Engineer: The target is an RNA polymerase sigma factor 70 region 4 type 2 domain-containing protein from Oscillospiraceae, and the binder is an 86-residue minibinder.

Target: MTLEEKKNKLRKYAIAIDRLARKCREADRWDSMAEGTGGIVQAGRRRGEPDVIKETAIAVRQECEQLASEANDLRRELVTALDQVSDDERRELLERKYLEGKSNAQLSAEYGVCERTVRRRLGTAIRDLDRFSEYFMG

Starting design: GFKEVVEEAKKFLRDLGQDEFADRVEKAYKKTGKADPVLDVLEEFQNEFYNKGMSEEEKKKLVEIFYKLDEIQGEQPEKKLEEDDQ

In silico complex, binder last:
């Protein structure tokens, strides 16, 4: 498996979480518009086109649920794959980067090293993944 | 495409007398080329004005703009994680 292929597998969870976060924000917006279009206290229907907006809100929220399920599956796969990395320092670095979603700047601050050193340590840990983890043997 | 929807959003805002929001949409578009920052501006507008005197026609127009931007957002790459890792 190439270095770029390993990085792509490592990034799957972070990408899924970002996608989920954006979809949830979209769902919140549609929910807000659905409530705002139908504030009639009497037995009347919501004004405008409330059925279309409500249907969109329901569909977007259902998509959020599907994306959450996919992210959970990817998280479990990544946790299992990283648990096979016997080097504690490398495993923790990869977990902080790809499970916790920390930036290189955050890692630099936490480890007390420059970002170049963070990138070097990540590169070393990633290159060796196919020696330890079946998930990266391909 | 995305540029045309941005121009539609700016015209909508200017027709409502909301030149500041229209300028912020333009700035977000030119600075980033991404739908998310444009959506941020429009969501702020929606939070302030959607339920405070917008006509039903104006609400439908904003809803249509959101549908188009949501589709564009789904077509754009998510956060560029590889730049942080390379």
């Amino acid at each position: 498996m190439t270095l770029e292929e390993k990085k792509n597998k490592l990034r799957k969870y972070a990408i899924a979480i970002d996608r989920l976060a954006r979809k949830c924000r979209e769902a919140d917006r549609w929910d807000s518009m659905a409530e705002g279009t139908g504030g009639i206290v009497q037995a009347g229907r919501r004004r405008g086109e409330p059925d279309v907006i409500k249907e969109t809100a329901i569909a977007v929220r259902q998509e959020c649920e599907q994306l959450a399920s996919e992210a959970n599956d990817l998280r479990r796969e990544l946790v299992t794959a990283l648990d096979q990395v016997s080097d504690d320092e490398r495993r923790e670095l990869l977990e902080r980067k790809y499970l916790e979603g920390k930036s290189n700047a955050q890692l630099s601050a936490e480890y007390g090293v420059c970002e170049r050193t963070v990138r070097r340590r990540l590169g070393t840990a990633i290159r060796d993944l196919d020696r330890f983890s079946e998930y990266f043997m391909g | 495409g995305f540029k045309e929807v941005v121009e539609e959003a700016k015209k909508f805002l200017r027709d409502l007398g909301q030149d500041e929001f229209a300028d912020r949409v333009e700035k977000a578009y030119k600075k980033t080329g991404k739908a998310d920052p444009v959506l941020d501006v429009l969501e702020e507008f929606q939070n302030e004005f959607y339920n405070k005197g917008m006509s039903e026609e104006e609400k439908k127009k904003l809803v249509e703009i959101f549908y188009k931007l949501d589709e564009i957002q789904g077509e754009q790459p998510e956060k560029k994680l590889e730049e942080d890792d390379q």

How does the binder sit?

Analyst: Every structure and outcome here is a computed prediction, untested by experiment. The binder uses helices 3 and 4. Its D36, D40 and E43 form salt bridges with target arginines R22, R25 and R29, while its Y50, V63, F66 and Y67 cover a largely hydrophobic patch around target W30 and M33. Farther along, binder L81 reaches target A14.

Engineer: Binder F66 packs against target R29, W30 and M33. Predict the consequence of F66P for target engagement.

Analyst: Predicted engagement is far weaker, and no reliable pose emerges. Proline removes the aromatic ring and a backbone hydrogen-bond donor, so it probably harms both the packing and helix 4.

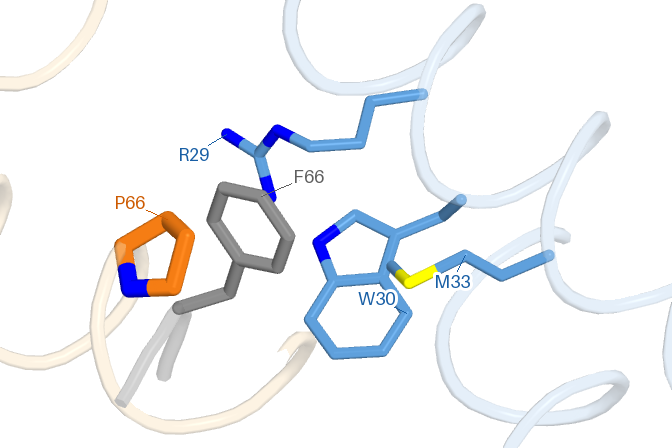
F66P laid onto the earlier pose, with the old side chain gray, the new one orange and target R29, W30 and M33 blue. Throughout, dashed lines are the polar contacts of just the one model drawn; the text goes by what most predictions agree on, which may be fewer bonds.

Engineer: Binder E43 forms salt bridges with target R25 and R29 and rests against R29. Does E43I strengthen the hold?

Analyst: No, predicted binding gets weaker, and the placement becomes uncertain. Isoleucine offers packing but no charge, which these arginines seem to need.

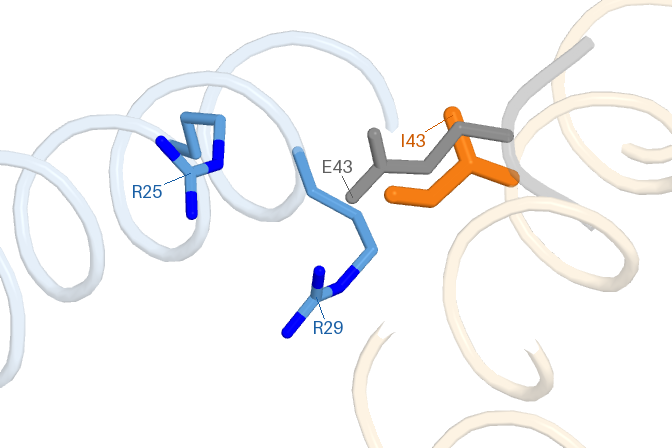
E43I with target R25 and R29.

Engineer: Binder L81 lies against target A14. Would you keep L81E or drop it?

Analyst: Drop it; predicted binding suffers, with no dependable pose. A carboxylate is probably a poor partner for alanine's nonpolar methyl group.

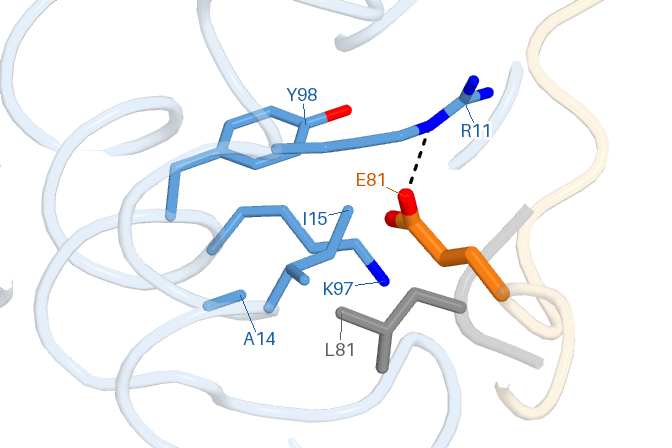
L81E with target R11, A14, I15, K97 and Y98.

Engineer: Binder E56 has no steady contact, and E78 pairs with target R19. Is E56F with E78I worth synthesizing for tighter binding?

Analyst: No, it is predicted to bind worse, and its position is unresolved. Losing the R19 salt bridge is a plausible cause, though either change could be responsible.

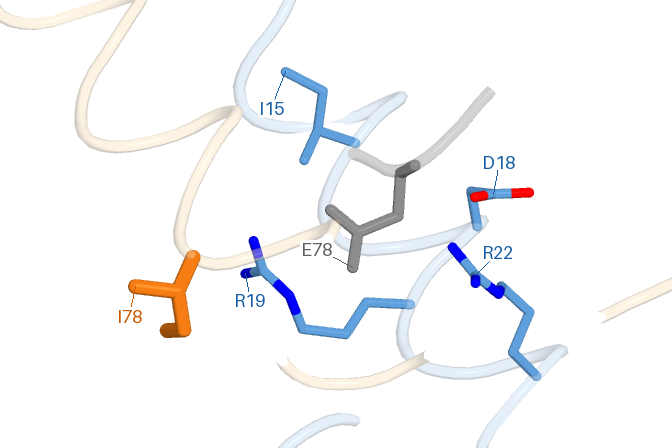
E78I laid onto the earlier pose, with target I15, D18, R19 and R22.

Engineer: Beside F66 and its packing on target R29, W30 and M33, binder D70 forms a salt bridge with R29 and a hydrogen bond with W30, and presses against the like-charged E26. What do you predict for F66E with D70K?

Analyst: Much weaker engagement is expected, without a trustworthy pose. Lysine might suit target E26, but it would also face R29, while glutamate puts charge where a ring packed. The two effects can't be separated.

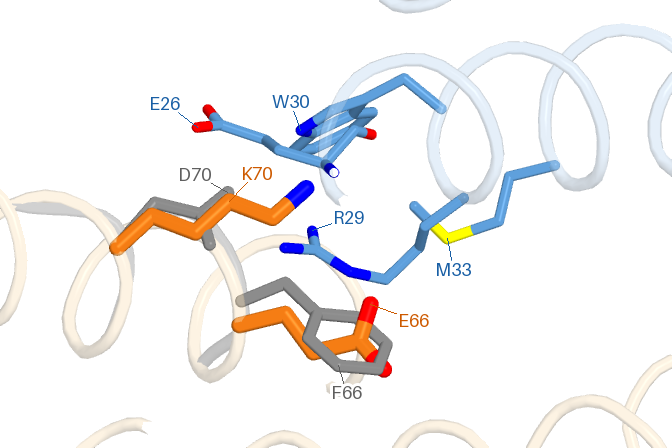
D70K and F66E laid onto the earlier pose, with target E26, R29, W30 and M33.

Engineer: Binder K60 makes a salt bridge with target E49. Does K60D tighten the grip?

Analyst: No, predicted binding stays roughly where it was. The binder adopts a different pose, with D60 pairing with target R131, so a new salt bridge may offset the old. The starting sequence remains the working design.

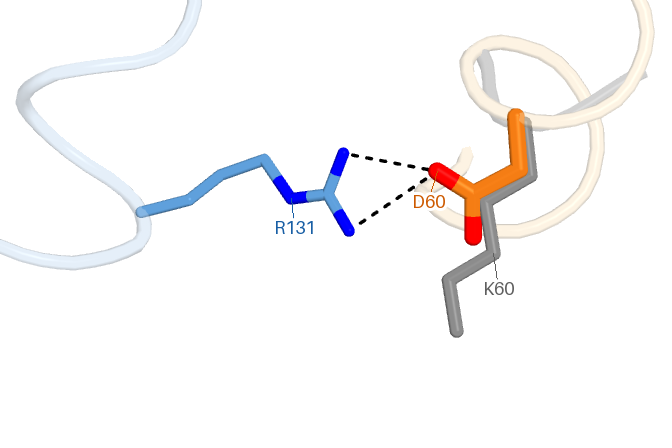
K60D with target R131, the old binder laid onto the new pose.

Engineer: Binder N51 only grazes target G36. Keep N51H or drop it?

Analyst: Keep it; predicted binding improves, and this becomes the working design. H51 hydrogen-bonds to the backbone of target S32 and packs against M33. Its ring probably helps by combining a polar group with a flat packing surface.

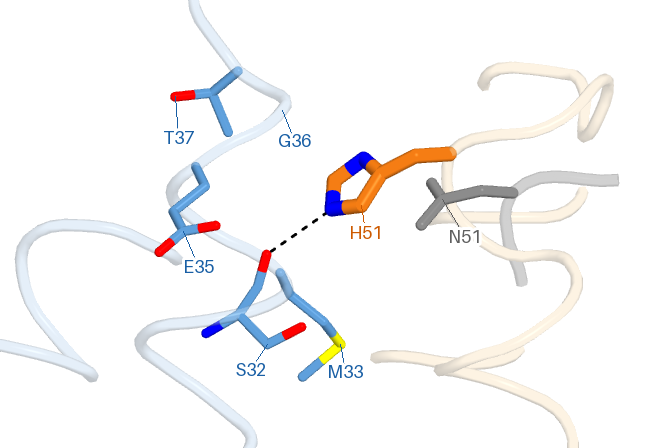
N51H with target S32, M33, E35, G36 and T37.

Engineer: Binder Y50 rests on target M33, and E56 still has no steady partner. Is Y50F with E56V worth making?

Analyst: No, it is predicted to bind more weakly. F50 still meets M33, V56 finds no lasting contact, and a distant hydrogen bond from the binder's Q86 backbone to target R127 disappears. The local contacts don't explain the decline.

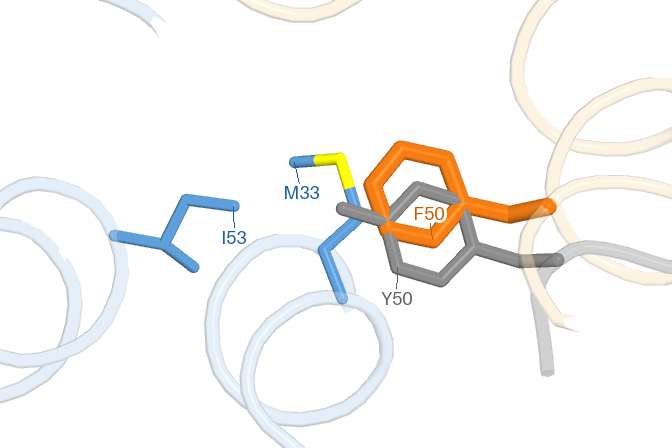
Y50F with target M33 and I53.

Engineer: Binder Y67 packs on target W30 and T56 and hydrogen-bonds to T56. What should Y67E do to engagement?

Analyst: It is expected to weaken it greatly, leaving no convincing pose. Glutamate can accept hydrogen bonds, but probably can't replace a broad ring against tryptophan.

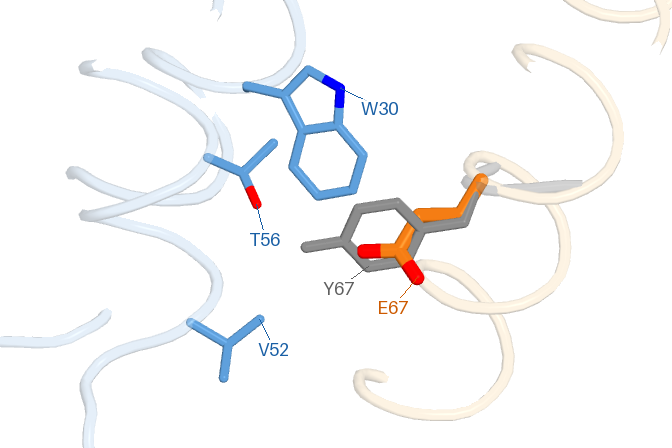
Y67E laid onto the earlier pose, with target W30, V52 and T56.

Engineer: Back to binder F66, against target R29, W30 and M33. Does F66M strengthen the hold?

Analyst: No, predicted binding gets far weaker, and the binder has no clear placement. Methionine is hydrophobic and comfortable in helices, so this suggests the site needs the ring's size and flat shape. That also fits the proline and glutamate variants.

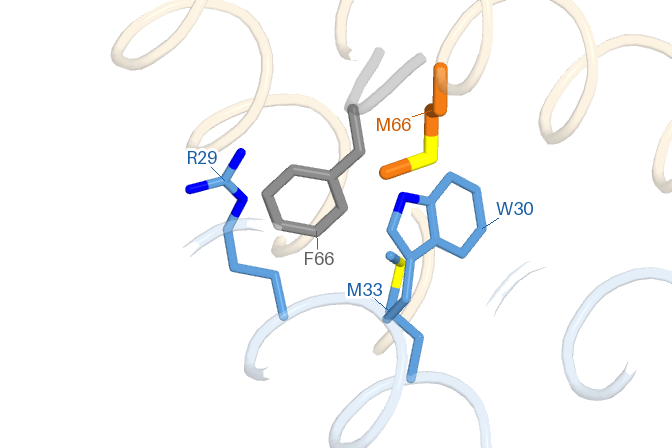
F66M with target R29, W30 and M33.

Engineer: Binder V63 sits against target W30 and I53. Would you keep V63Y?

Analyst: Drop it; predicted binding suffers badly, and the pose is in doubt. Tyrosine is probably too bulky for the space valine occupies.

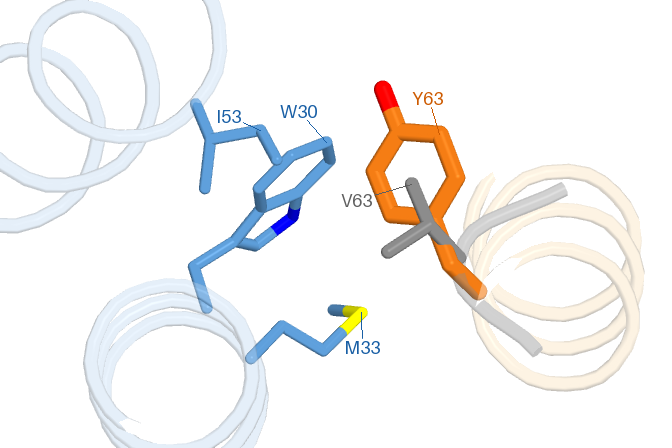
V63Y with target W30, M33 and I53.

Engineer: Binder E43 now packs and pairs with target R29, while H51 contacts the S32 backbone and M33. Is E43Y with H51E worth synthesizing?

Analyst: No, it is expected to bind far worse, with no settled arrangement. Like isoleucine, tyrosine removes the charge facing R29, but losing histidine's contacts could matter too.

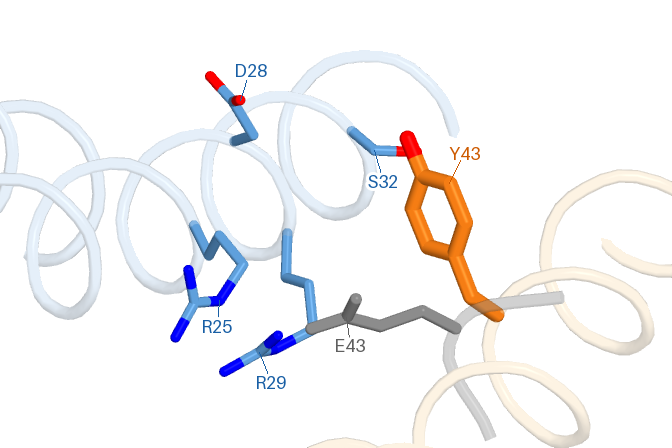
E43Y with target R25, D28, R29 and S32.

Engineer: Binder D40 now just brushes target R25. Binder D84 packs on target K7 and Y98, hydrogen-bonds to Y98 and forms a salt bridge with R11. Predict the consequence of D40W with D84E.

Analyst: The prediction is far weaker engagement, and no credible pose. Tryptophan adds bulk and removes an acid near the arginines, while glutamate's extra length may upset the fit at position 84. Neither change is tested alone.

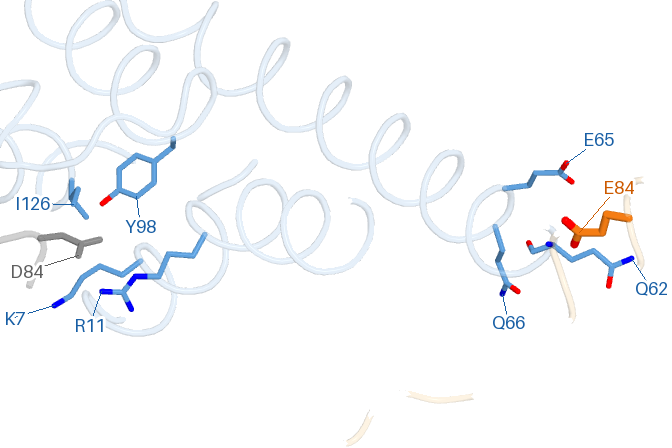
D84E laid onto the earlier pose, with target K7, R11, Q62, E65, Q66, Y98 and I126.

Engineer: With binder D40 skimming target R25 and Y50 lying on target M33, does D40S with Y50L improve the hold?

Analyst: No, predicted binding falls sharply and the placement is unreliable. Both variants lacking D40 fare poorly, hinting that its charge matters, but both carry a second change. Here, losing the ring at 50 may be the cause.

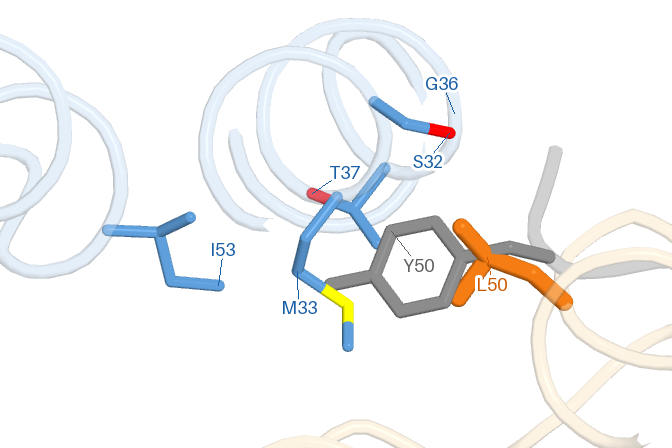
Y50L with target S32, M33, G36, T37 and I53.

Engineer: Binder E78 packs on target I15 and pairs with R19. Keep E78Y or drop it?

Analyst: Drop it; predicted binding suffers. The pose shifts, leaving Y78 only glancing off target R119. Binder D84 gains packing on target R11, but binder E82 loses its contacts with target K97, S103 and N104. The acid at 78 may help position this end of the helix, consistent with the E78I variant.

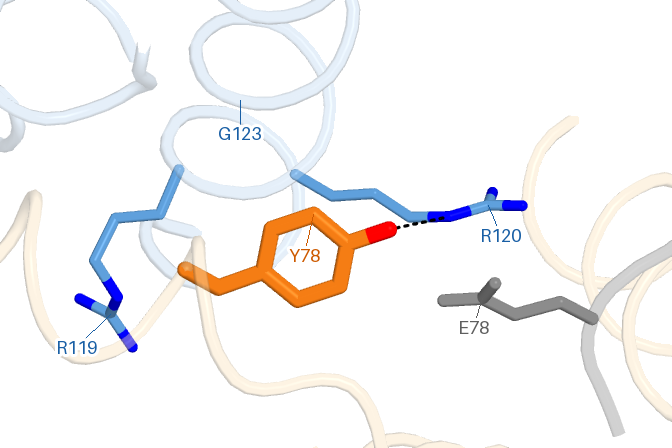
E78Y with target R119, R120 and G123, the old binder laid onto the new pose.

Engineer: Binder A9, in helix 1, has no steady contact. Binder Q46 hydrogen-bonds to target S32 and packs on M33. Is A9T with Q46F worth making?

Analyst: Yes, predicted binding improves greatly, and both changes enter the working design. T9 stays off the interface, while F46 packs against target M33 and I53. The pose shifts: binder D36, L39 and D40 gain contacts with target R29, Y50 leaves M33, and H51 loses S32 and M33. A ring covering hydrophobic surface is a plausible explanation, though T9 could contribute indirectly.

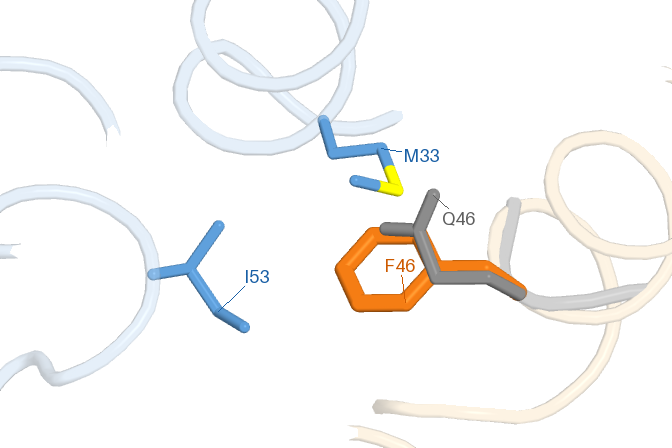
Q46F with target M33 and I53, the old binder laid onto the new pose.

Engineer: Binder K3 has no steady contact, and P77 lightly touches target D18 and R22. What do you predict for K3E with P77F?

Analyst: Stronger engagement is expected, so both are carried forward. E3 has no steady partner, while F77 packs on target A14, I15 and D18. In the shifted pose, binder F46 and Y50 reach target T37, and Y50 also meets Q42. Binder D36's salt bridge and L39's packing with target R29 go, as does E43's hydrogen bond to target S32. Replacing proline may steady helix 4 as well as add packing, but E3's share is unknown.

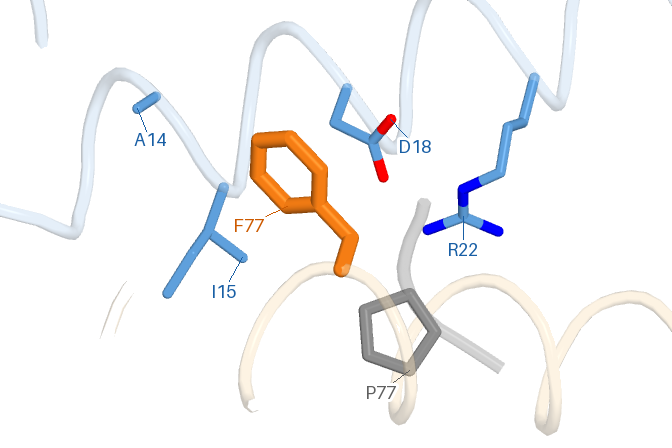
P77F with target A14, I15, D18 and R22.

Engineer: Binder F46 covers target M33, T37 and I53, and F77 covers A14, I15 and D18. Does F46N with F77H strengthen the hold?

Analyst: No, predicted binding gets far weaker. N46 retains only M33, and H77 hydrogen-bonds to D18 and packs on D18 and R22. The pose shifts, with binder D40 trading target R29 for R25. Polar contacts apparently don't repay the lost hydrophobic packing, though the cost can't be divided between the positions.

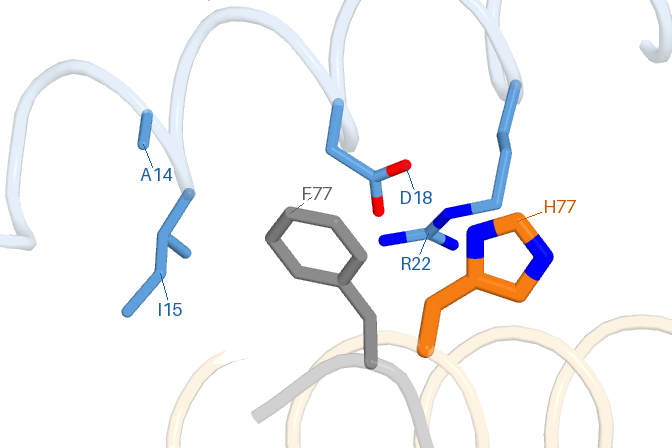
F77H with target A14, I15, D18 and R22.

Engineer: Which design is best overall?

Analyst: The one carrying K3E, A9T, Q46F, N51H and P77F. It is predicted to bind far better than the start, with a confidently modelled interface.

Final design: GFEEVVEETKKFLRDLGQDEFADRVEKAYKKTGKADPVLDVLEEFFNEFYHKGMSEEEKKKLVEIFYKLDEIQGEQFEKKLEEDDQ

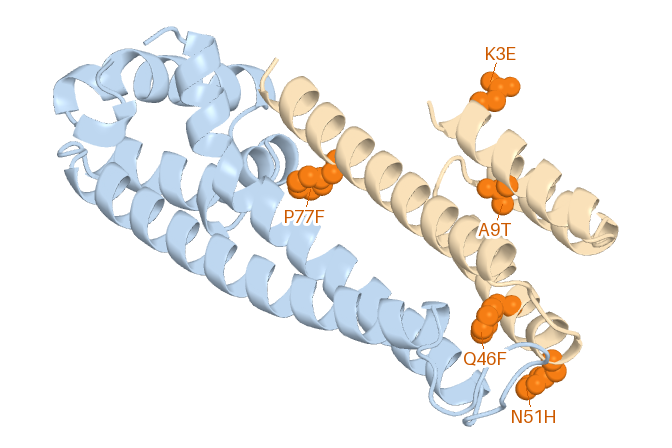
The final complex, with the target pale blue, the binder pale orange and side chains that differ from the start as orange spheres.

Engineer: What does this target want from a binder?

Analyst: The predictions favor a closely fitted hydrophobic core around target W30 and M33, with phenylalanine at binder position 66, a compact valine at 63 and tyrosine at 67, which ends up on target V60 and E63. They also favor phenylalanines at 46 and 77, although that evidence comes from paired changes, and a nonpolar residue at 81. Y50 extends the packing to target T37 and Q42. Histidine helps at 51 in an earlier pose, but its contacts don't persist.

Around that core, the predictions favor acids facing the target's basic residues: binder D40 and E43 at R29, D70 at R22 and K23, and D84 and D85 around K97 and R11. Glutamate is also preferred at 78. They argue against proline or methionine at 66, bulk at 63, charge at 67 or 81, and swapping the acids at 43 or 78 for hydrophobic side chains.